The starting design is a 67-residue minibinder whose two helices lie against a mostly helical surface of the transcriptional repressor NrdR from Desulfatibacillum aliphaticivorans.

Target: MKCPYCGETEDKVIDSRQGKEADVIRRRRECLSCSRRFTTYEKVEDMPLVIIKKDGRREVFNGEKVRAGMLRACEKRNISVHVIDEFIEQLERDLRETGEKEVPSHQVGEAIMNKLHELDDVAYVRFASVYREFKHVNDFISELKYLLKQQQKGGK

Starting binder: SDLEEEFERLQEEMVDVMEILVKLVEKFKAAGGKDKEIIKEIEAYIEILEKLLEEAKKVNAAREAAQ

Here is the predicted structure of the unmutated complex.
């Protein structure tokens, strides 16, 4: 570890303790060059999920941003906030488990749209309109036209 | 801006029409898909929605060009 006093990189660990929150290891180190002591903390790397936008820009995945958009789409609908929170936690977990460091924004959007489609057709449409997902409004129209055509053919 | 307000109004209109369509589809299914009056209503609201969508696309393109 680079010494904060002299800049040399060789040291020895003289003490290690688990932090109060159990997810951090506190180490006391002594520089082999200048003999000064300093403290370091080790924790599991929390790798950010990176979302690749349509224009190629990169943005860190933000669960609060997704939540706000979904809640706006569900305004005045009978949909539990708990259901939305569970979905977002599961979505983030699923994206991390793929092992991909970068995820296309359309993949995140499709997951959200699929979930809203399960919950409420109005929320589904509102989310597409707010986030300018015109494709899904077109898909809704196509589904309705297909439904009507099946009735004409089959005499439903 | 005026374009922002126009886009928001078009979004609200699309939501209103889509909610009507969801309810009409529920009625259509409850009638066993045999009610020709409901079918005609669904077709009429689909045309309205298509026009609103095209207007929304145009307004959105104008907003982006102005930025």
């Amino acid at each position: 570890m680079k010494c904060p006093y002299c800049g040399e990189t060789e040291d020895k660990v003289i003490d290690s303790r688990q932090g109060k929150e159990a997810d951090v290891i506190r180490r006391r180190r002594e520089c082999l060059s200048c003999s000064r002591r300093f403290t370091t903390y080790e924790k599991v790397e929390d790798m950010p999920l990176v979302i690749i936008k349509k224009d190629g820009r990169r943005e860190v995945f933000n669960g609060e941003k997704v939540r706000a958009g979904m809640l706006r789409a569900c305004e005045k609908r009978n949909i539990s906030v708990h259901v939305i929170d569970e979905f977002i936690e599961q979505l983030e977990r699923d994206l991390r488990e793929t092992g991909e460091k970068e995820v296309p924004s359309h993949q995140v959007g499709e997951a959200i749209m699929n979930k809203l489609h399960e919950l409420d057709d109005v929320a589904y449409v509102r989310f597409a309109s707010v986030y300018r997902e015109f494709k899904h409004v077109n898909d809704f129209i196509s589904e309705l036209k297909y439904l009507l055509k099946q009735q004409q053919k089959g005499g439903k | 801006s005026d374009l922002e307000e126009e886009f928001e109004r078009l979004q609200e209109e699309m939501v209103d029409v889509m909610e009507i369509l969801v309810k009409l589809v529920e009625k259509f299914k409850a009638a066993g898909g045999k009610d020709k009056e409901i079918i005609k209503e669904i077709e009429a609201y689909i045309e309205i929605l298509e026009k609103l969508l095209e207007e929304a696309k145009k307004v959105n393109a104008a907003r982006e060009a102005a930025q």

The binder's first helix runs from the target's Arg132 and Phe134 past Phe140 to Leu147, and the second returns along Leu148, Ile141 and Val137. Residues numbered above 67 always belong to the target. Every structure and change in binding described here is computed, not measured. Each round alters the template, the best design so far.

## Round 1: Positions 15 and 53

What happens with Val15→Thr/Leu53→Phe, when valine rests on the target's Arg126 and leucine on Phe134 and Val137?

Predicted affinity increases, and this becomes the template. The binder shifts, Thr15 only grazes Ser129 and Arg132, and Phe53 adds Asn138 to leucine's partners. Either substitution could be responsible.

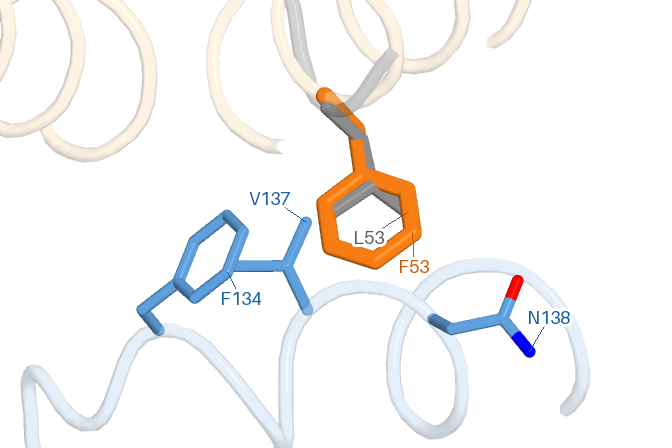
Leu53→Phe beside Phe134, Val137 and Asn138, with the old side chain gray, the new one orange and target residues blue. Only one of the repeated predictions is pictured each time, with dashes for its possible hydrogen bonds; a bond that most other predictions lack is treated as absent in the text.

## Round 2: Position 11

Gln11 now only brushes the target's Arg132 and Phe134. What does Gln11→Trp do?

It is predicted to stabilize the complex and is carried forward. Trp11 lies against Arg132, Glu133, Phe134 and Val137. Its broad indole ring probably buries surface that glutamine leaves open, and aromatic faces pair well with arginine.

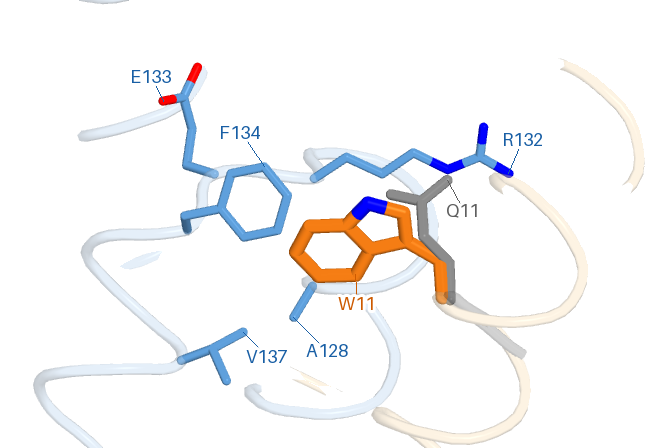
Gln11→Trp among the target's Arg132, Glu133, Phe134 and Val137.

## Round 3: Positions 8 and 11

Glu8 forms a salt bridge with the target's Arg132, beside Trp11's patch. How does Glu8→Trp/Trp11→Gln fare?

This is a much poorer predicted binder. Trp8 finds no lasting partner, and Gln11 scarcely reaches Phe134. Tryptophan's value apparently depends on its placement, though the lost bridge may also matter.

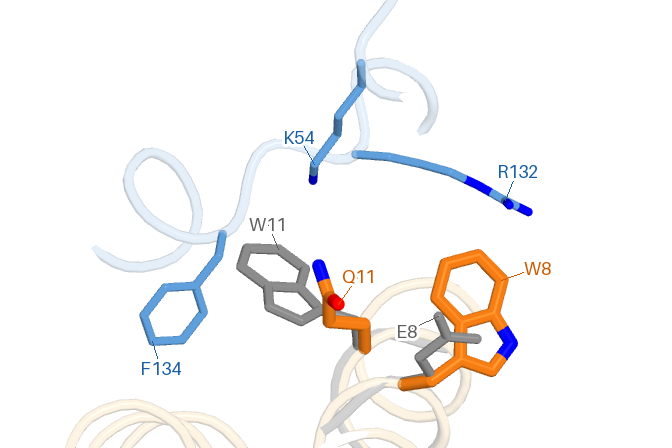
Glu8→Trp/Trp11→Gln near the target's Arg132 and Phe134.

## Round 4: Positions 15 and 19

What about Thr15→Val/Glu19→Pro? Threonine sits on the target's Ala128 and Ser129, while glutamate touches Val122 and pairs with Arg126.

Predicted affinity decreases. Val15 keeps Ser129, but Pro19 merely skims Val125. Proline removes the salt bridge and lacks the backbone NH a helix needs, making it the likelier culprit.

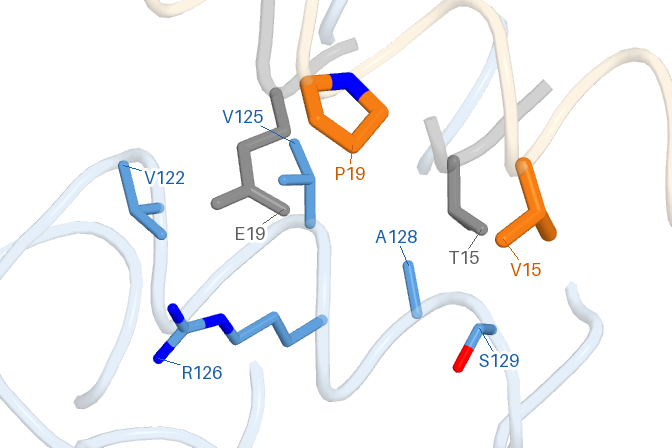
Thr15→Val/Glu19→Pro facing the target's Val125, Arg126 and Ser129.

## Round 5: Positions 8 and 22

Glu8 pairs with the target's Arg132, and Val22 meets Asp121 and Phe140. What follows from Glu8→Gln/Val22→Gln?

The pair is predicted to destabilize the complex. Gln8 hardly touches Arg132, while Gln22 hydrogen-bonds to Asp121 and reaches Val122 but leaves Phe140. The new bond seemingly cannot repay the lost charge pairing and nonpolar contact.

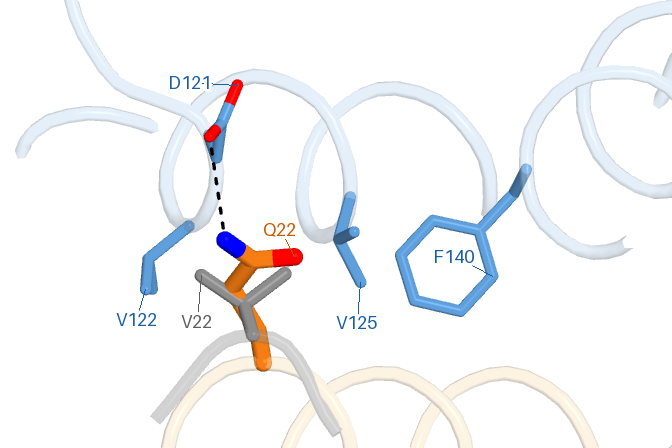
Val22→Gln beside the target's Asp121, Val122 and Phe140.

## Round 6: Both helices

What does Glu8→Trp/Trp11→Glu/Glu50→Leu/Lys57→Trp bring? Glu8 and Trp11 meet the target's Arg132, Glu50 touches Ile141 and pairs with Lys145, and Lys57 leans on Phe134.

Predicted affinity decreases sharply. The binder moves, placing Trp8 on Arg72 and Val130 and pairing Glu11 with Arg126. Leu50 keeps Ile141, and Trp57 makes only glancing contact. Losing Trp11 and the template's salt bridges probably outweighs these gains.

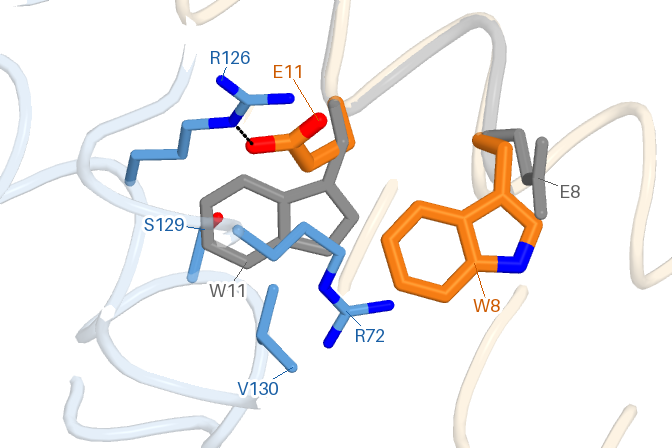
Glu8→Trp/Trp11→Glu near the target's Arg72, Arg126 and Val130.

## Round 7: Mostly the second helix

How does Ala31→Ser/Ile42→Leu/Phe53→Leu/Lys57→Gln compare? Ala31 has no steady partner, Ile42 touches the target's Leu148, Phe53 spans Phe134, Val137, Asn138 and Ile141, and Lys57 meets Phe134.

Predicted affinity is essentially unchanged, so the template stays. Ser31 remains free, Leu42 and Gln57 keep the same partners, and Leu53 retains Phe134 and Val137. A ring at 53 looks dispensable.

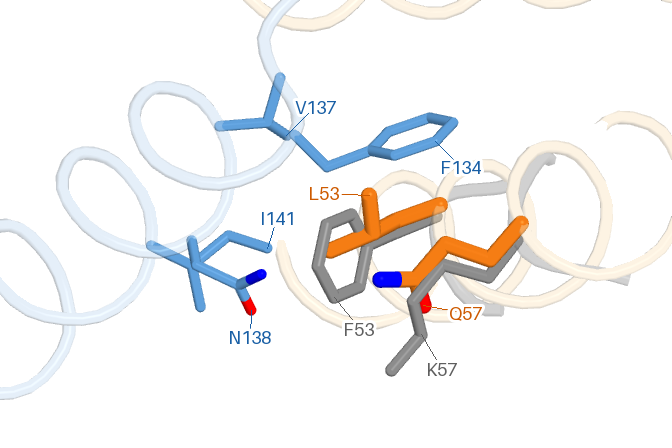
Phe53→Leu/Lys57→Gln by the target's Phe134, Val137, Asn138 and Ile141.

## Round 8: Center and edge

Phe7 and Asn60 flank the target's Phe134, Met18 covers Val125, Val137 and Phe140, and Leu49 meets Phe140 and Ile141. What comes of Phe7→Thr/Met18→Tyr/Leu49→Val/Asn60→Leu?

A far poorer predicted binder results. It has no reliable placement on the target, so contacts cannot explain the loss.

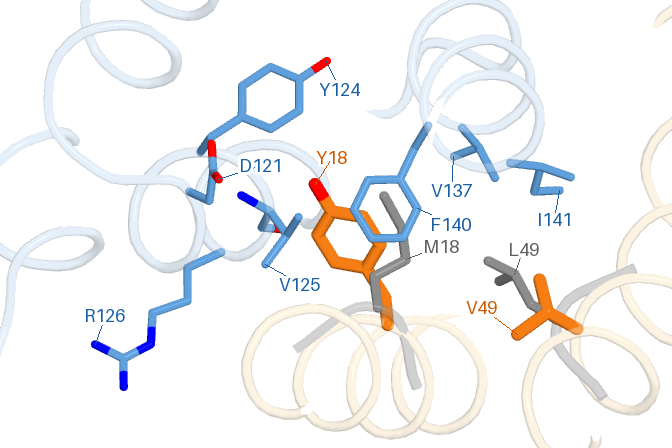
Met18→Tyr/Leu49→Val, overlaid on the template's pose, near the target's Val125, Phe140 and Ile141.

## Round 9: Positions 42 and 53

What if hydroxyls enter through Ile42→Thr/Phe53→Tyr, where isoleucine touches the target's Leu148 and phenylalanine stretches from Phe134 to Ile141?

The predicted stability of the complex stays about level, and the template stands. Both new residues keep the old partners, suggesting that these sites tolerate some polarity.

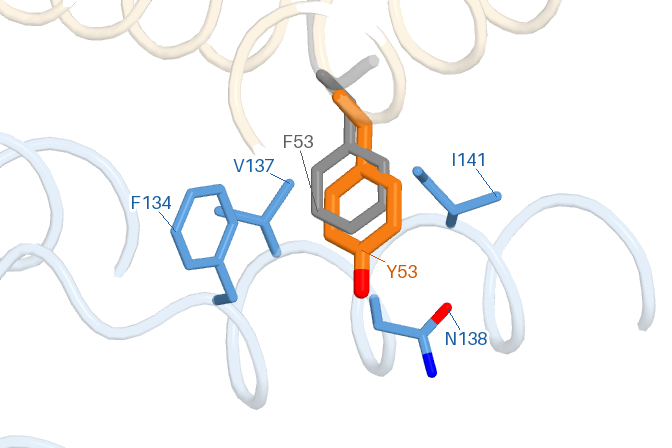
Phe53→Tyr against the target's Phe134, Val137, Asn138 and Ile141.

## Round 10: Charge and shape

What is the effect of Trp11→Glu/Glu19→Arg/Leu49→Ile/Phe53→Tyr? Trp11 covers the target's Arg132 loop, Glu19 pairs with Arg126, Leu49 touches Phe140 and Ile141, and Phe53 lies alongside on Val137.

The set is predicted to destabilize the complex greatly. Glu11 and Arg19 make only faint contacts, Ile49 trades Phe140 for Val137, and Tyr53 loses Ile141. Since Tyr53 is tolerated in round 9, suspicion falls on the other three.

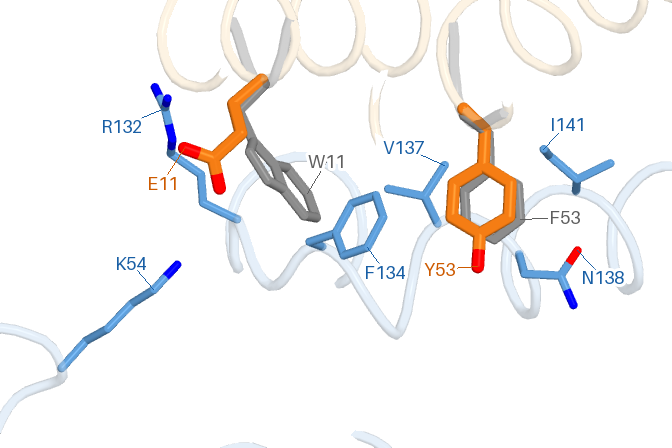
Trp11→Glu/Phe53→Tyr around the target's Arg132, Phe134 and Val137.

## Round 11: Positions 50 and 60

Glu50 bridges to the target's Lys145, and Asn60 touches Phe134. Where does Glu50→Lys/Asn60→Ala lead?

The variant is neither a better nor a poorer predicted binder, and is not kept. Ala60 still meets Phe134, and Lys50 rests on Ile141 despite the like charge of Lys145 nearby. Perhaps water screens these charges, leaving the bridge worth little.

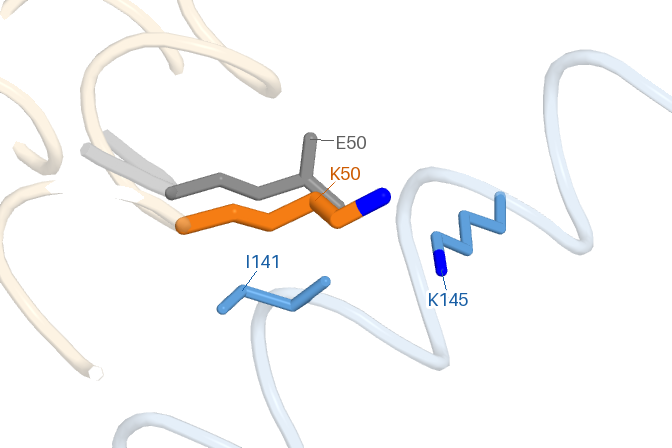
Glu50→Lys next to the target's Ile141 and Lys145.

## Round 12: Positions 18 and 49

Met18 and Leu49 converge on the target's Phe140. How does the complex respond to Met18→Tyr/Leu49→Ile?

Predicted affinity decreases steeply. Tyr18 keeps methionine's partners, but Ile49 loses Phe140 and Trp11 leaves Val137. A rigid ring and a β-branched side chain may fit this center less well than flexible methionine and leucine.

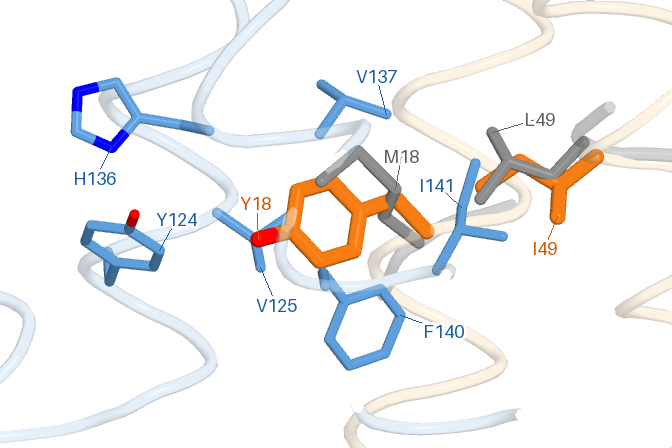
Met18→Tyr/Leu49→Ile around the target's Val125, Val137, Phe140 and Ile141.

## Round 13: Along the interface

What about Trp11→Met/Met14→Ile/Phe28→Gln/Leu49→Ile? Trp11 covers the target's Phe134 and Val137, which Met14 just brushes. Phe28 rests on Leu147 and Gln151, and Leu49 on Phe140 and Ile141.

This is predicted to destabilize the complex severely, and no trustworthy pose emerges. Removing aromatic rings at both ends is a plausible cause, but no contacts confirm it.

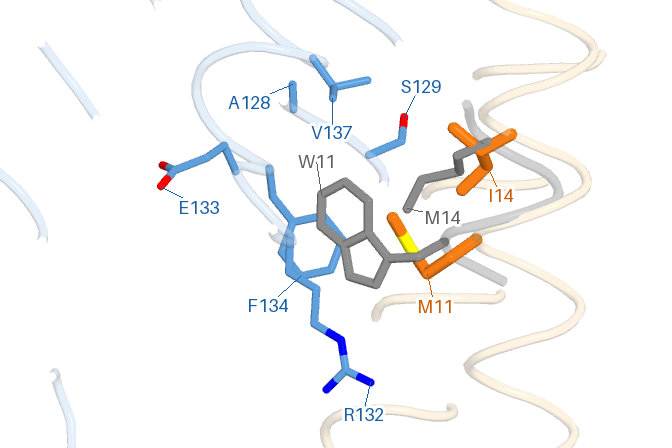
Trp11→Met/Met14→Ile near the target's Arg132, Phe134 and Val137.

## Round 14: Two sites on each helix

Glu8 pairs with the target's Arg132, Val22 meets Asp121 and Phe140, and Phe53 and Lys57 share Phe134. What does Glu8→Asp/Val22→Ile/Phe53→Leu/Lys57→Gln do?

It gives a better predicted binder, which becomes the template. Asp8 keeps the bridge, Ile22 adds Val122 and Val125, and Leu53 and Gln57 stay on Phe134. Those last two also appear in the neutral round 7, so the gain more likely comes from Asp8 or from isoleucine's fuller packing.

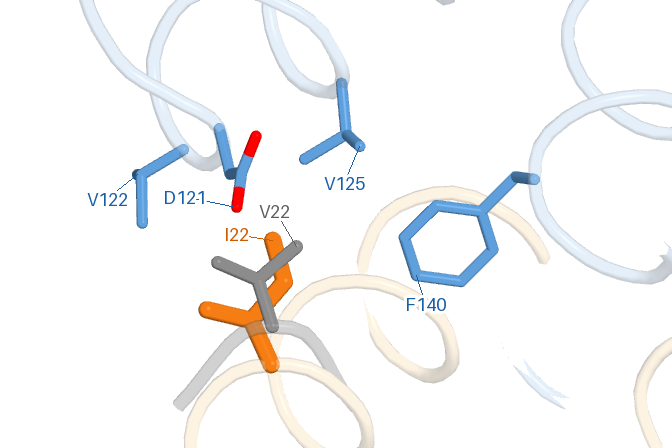
Val22→Ile among the target's Asp121, Val122, Val125 and Phe140.

## Round 15: Positions 28 and 56

Phe28 now lies on the target's Leu147, Leu148 and Gln151, and Ala56 on Phe134. What happens with Phe28→Asp/Ala56→Asp?

Predicted affinity decreases drastically, and the binder's position becomes uncertain. Both carboxylates would face largely nonpolar surface, probably shedding water without gaining a compensating partner.

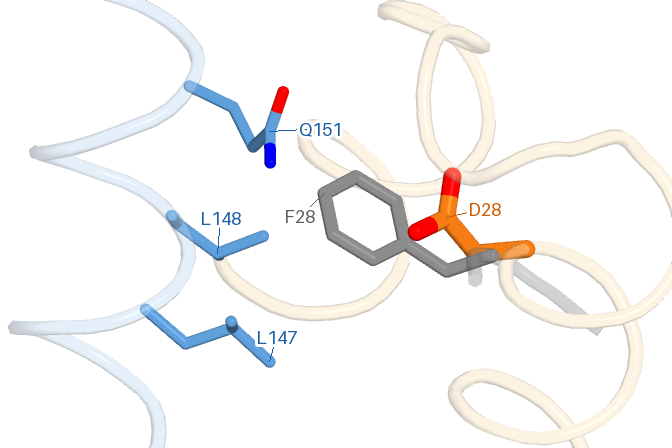
Phe28→Asp, overlaid on the template's pose, by the target's Leu147, Leu148 and Gln151.

## Round 16: Positions 7, 18, 43 and 57

How does Phe7→Lys/Met18→Tyr/Glu43→Val/Gln57→Met fare? Phe7 and Gln57 touch the target's Phe134, Met18 covers Val125, Val137 and Phe140, and Glu43 grazes Leu148 and Gln152.

It is a much poorer predicted binder. Lys7 leaves Phe134 and hardly reaches Arg132, Tyr18 adds Ser129, and Val43 and Met57 change little. Tyr18 again accompanies a large loss, though losing Phe7 may contribute.

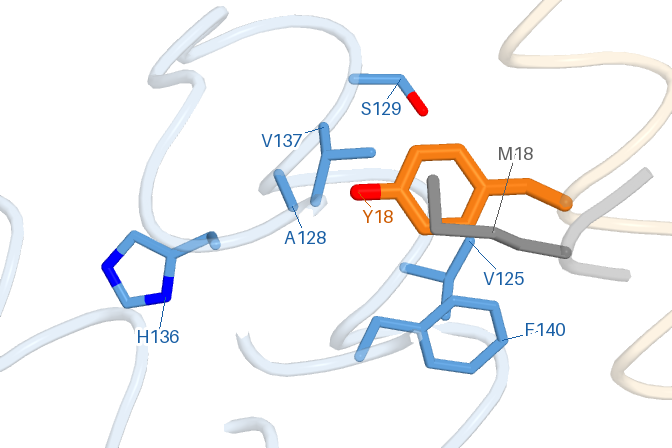
Met18→Tyr among the target's Val125, Ser129, Val137 and Phe140.

## What the target wants

The best design comes from round 14. It carries Glu8→Asp/Gln11→Trp/Val15→Thr/Val22→Ile/Lys57→Gln and is a far better predicted binder than the start, with a confidently modelled interface.

Final binder: SDLEEEFDRLWEEMTDVMEILIKLVEKFKAAGGKDKEIIKEIEAYIEILEKLLEEAQKVNAAREAAQ

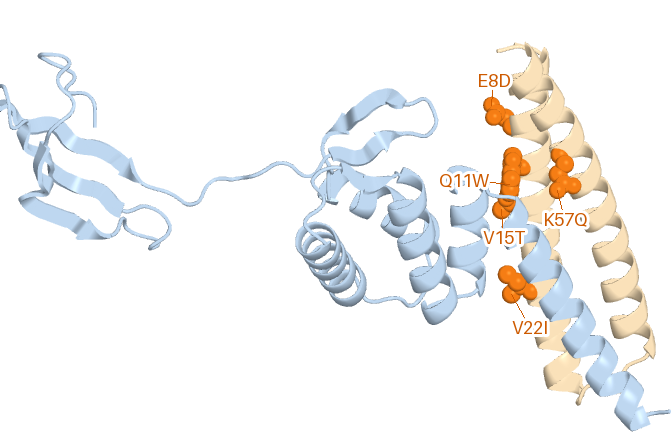
The final complex, with the target pale blue, the binder pale orange and side chains that differ from the start as orange spheres.

The predictions favor tryptophan at binder position 11, against the target's Arg132 loop and Val137. This is the only substitution tested alone, so the other preferences are less certain.

They also favor a continuous nonpolar face: Phe7 on the target's Phe134, Met18, Ile22 and Leu49 around Phe140, and Phe28 on Leu147 and Leu148. Acidic residues at 8 and 19 complement Arg132 and Arg126. Binder positions 42, 50, 53, 57 and 60 appear more forgiving, with leucine, phenylalanine or tyrosine all acceptable at 53.

The predictions argue against replacing Trp11 or Phe7, and against tyrosine at 18, β-branching at 49, proline or arginine at 19, glutamine at 22, and polar or charged residues at 28 and 56.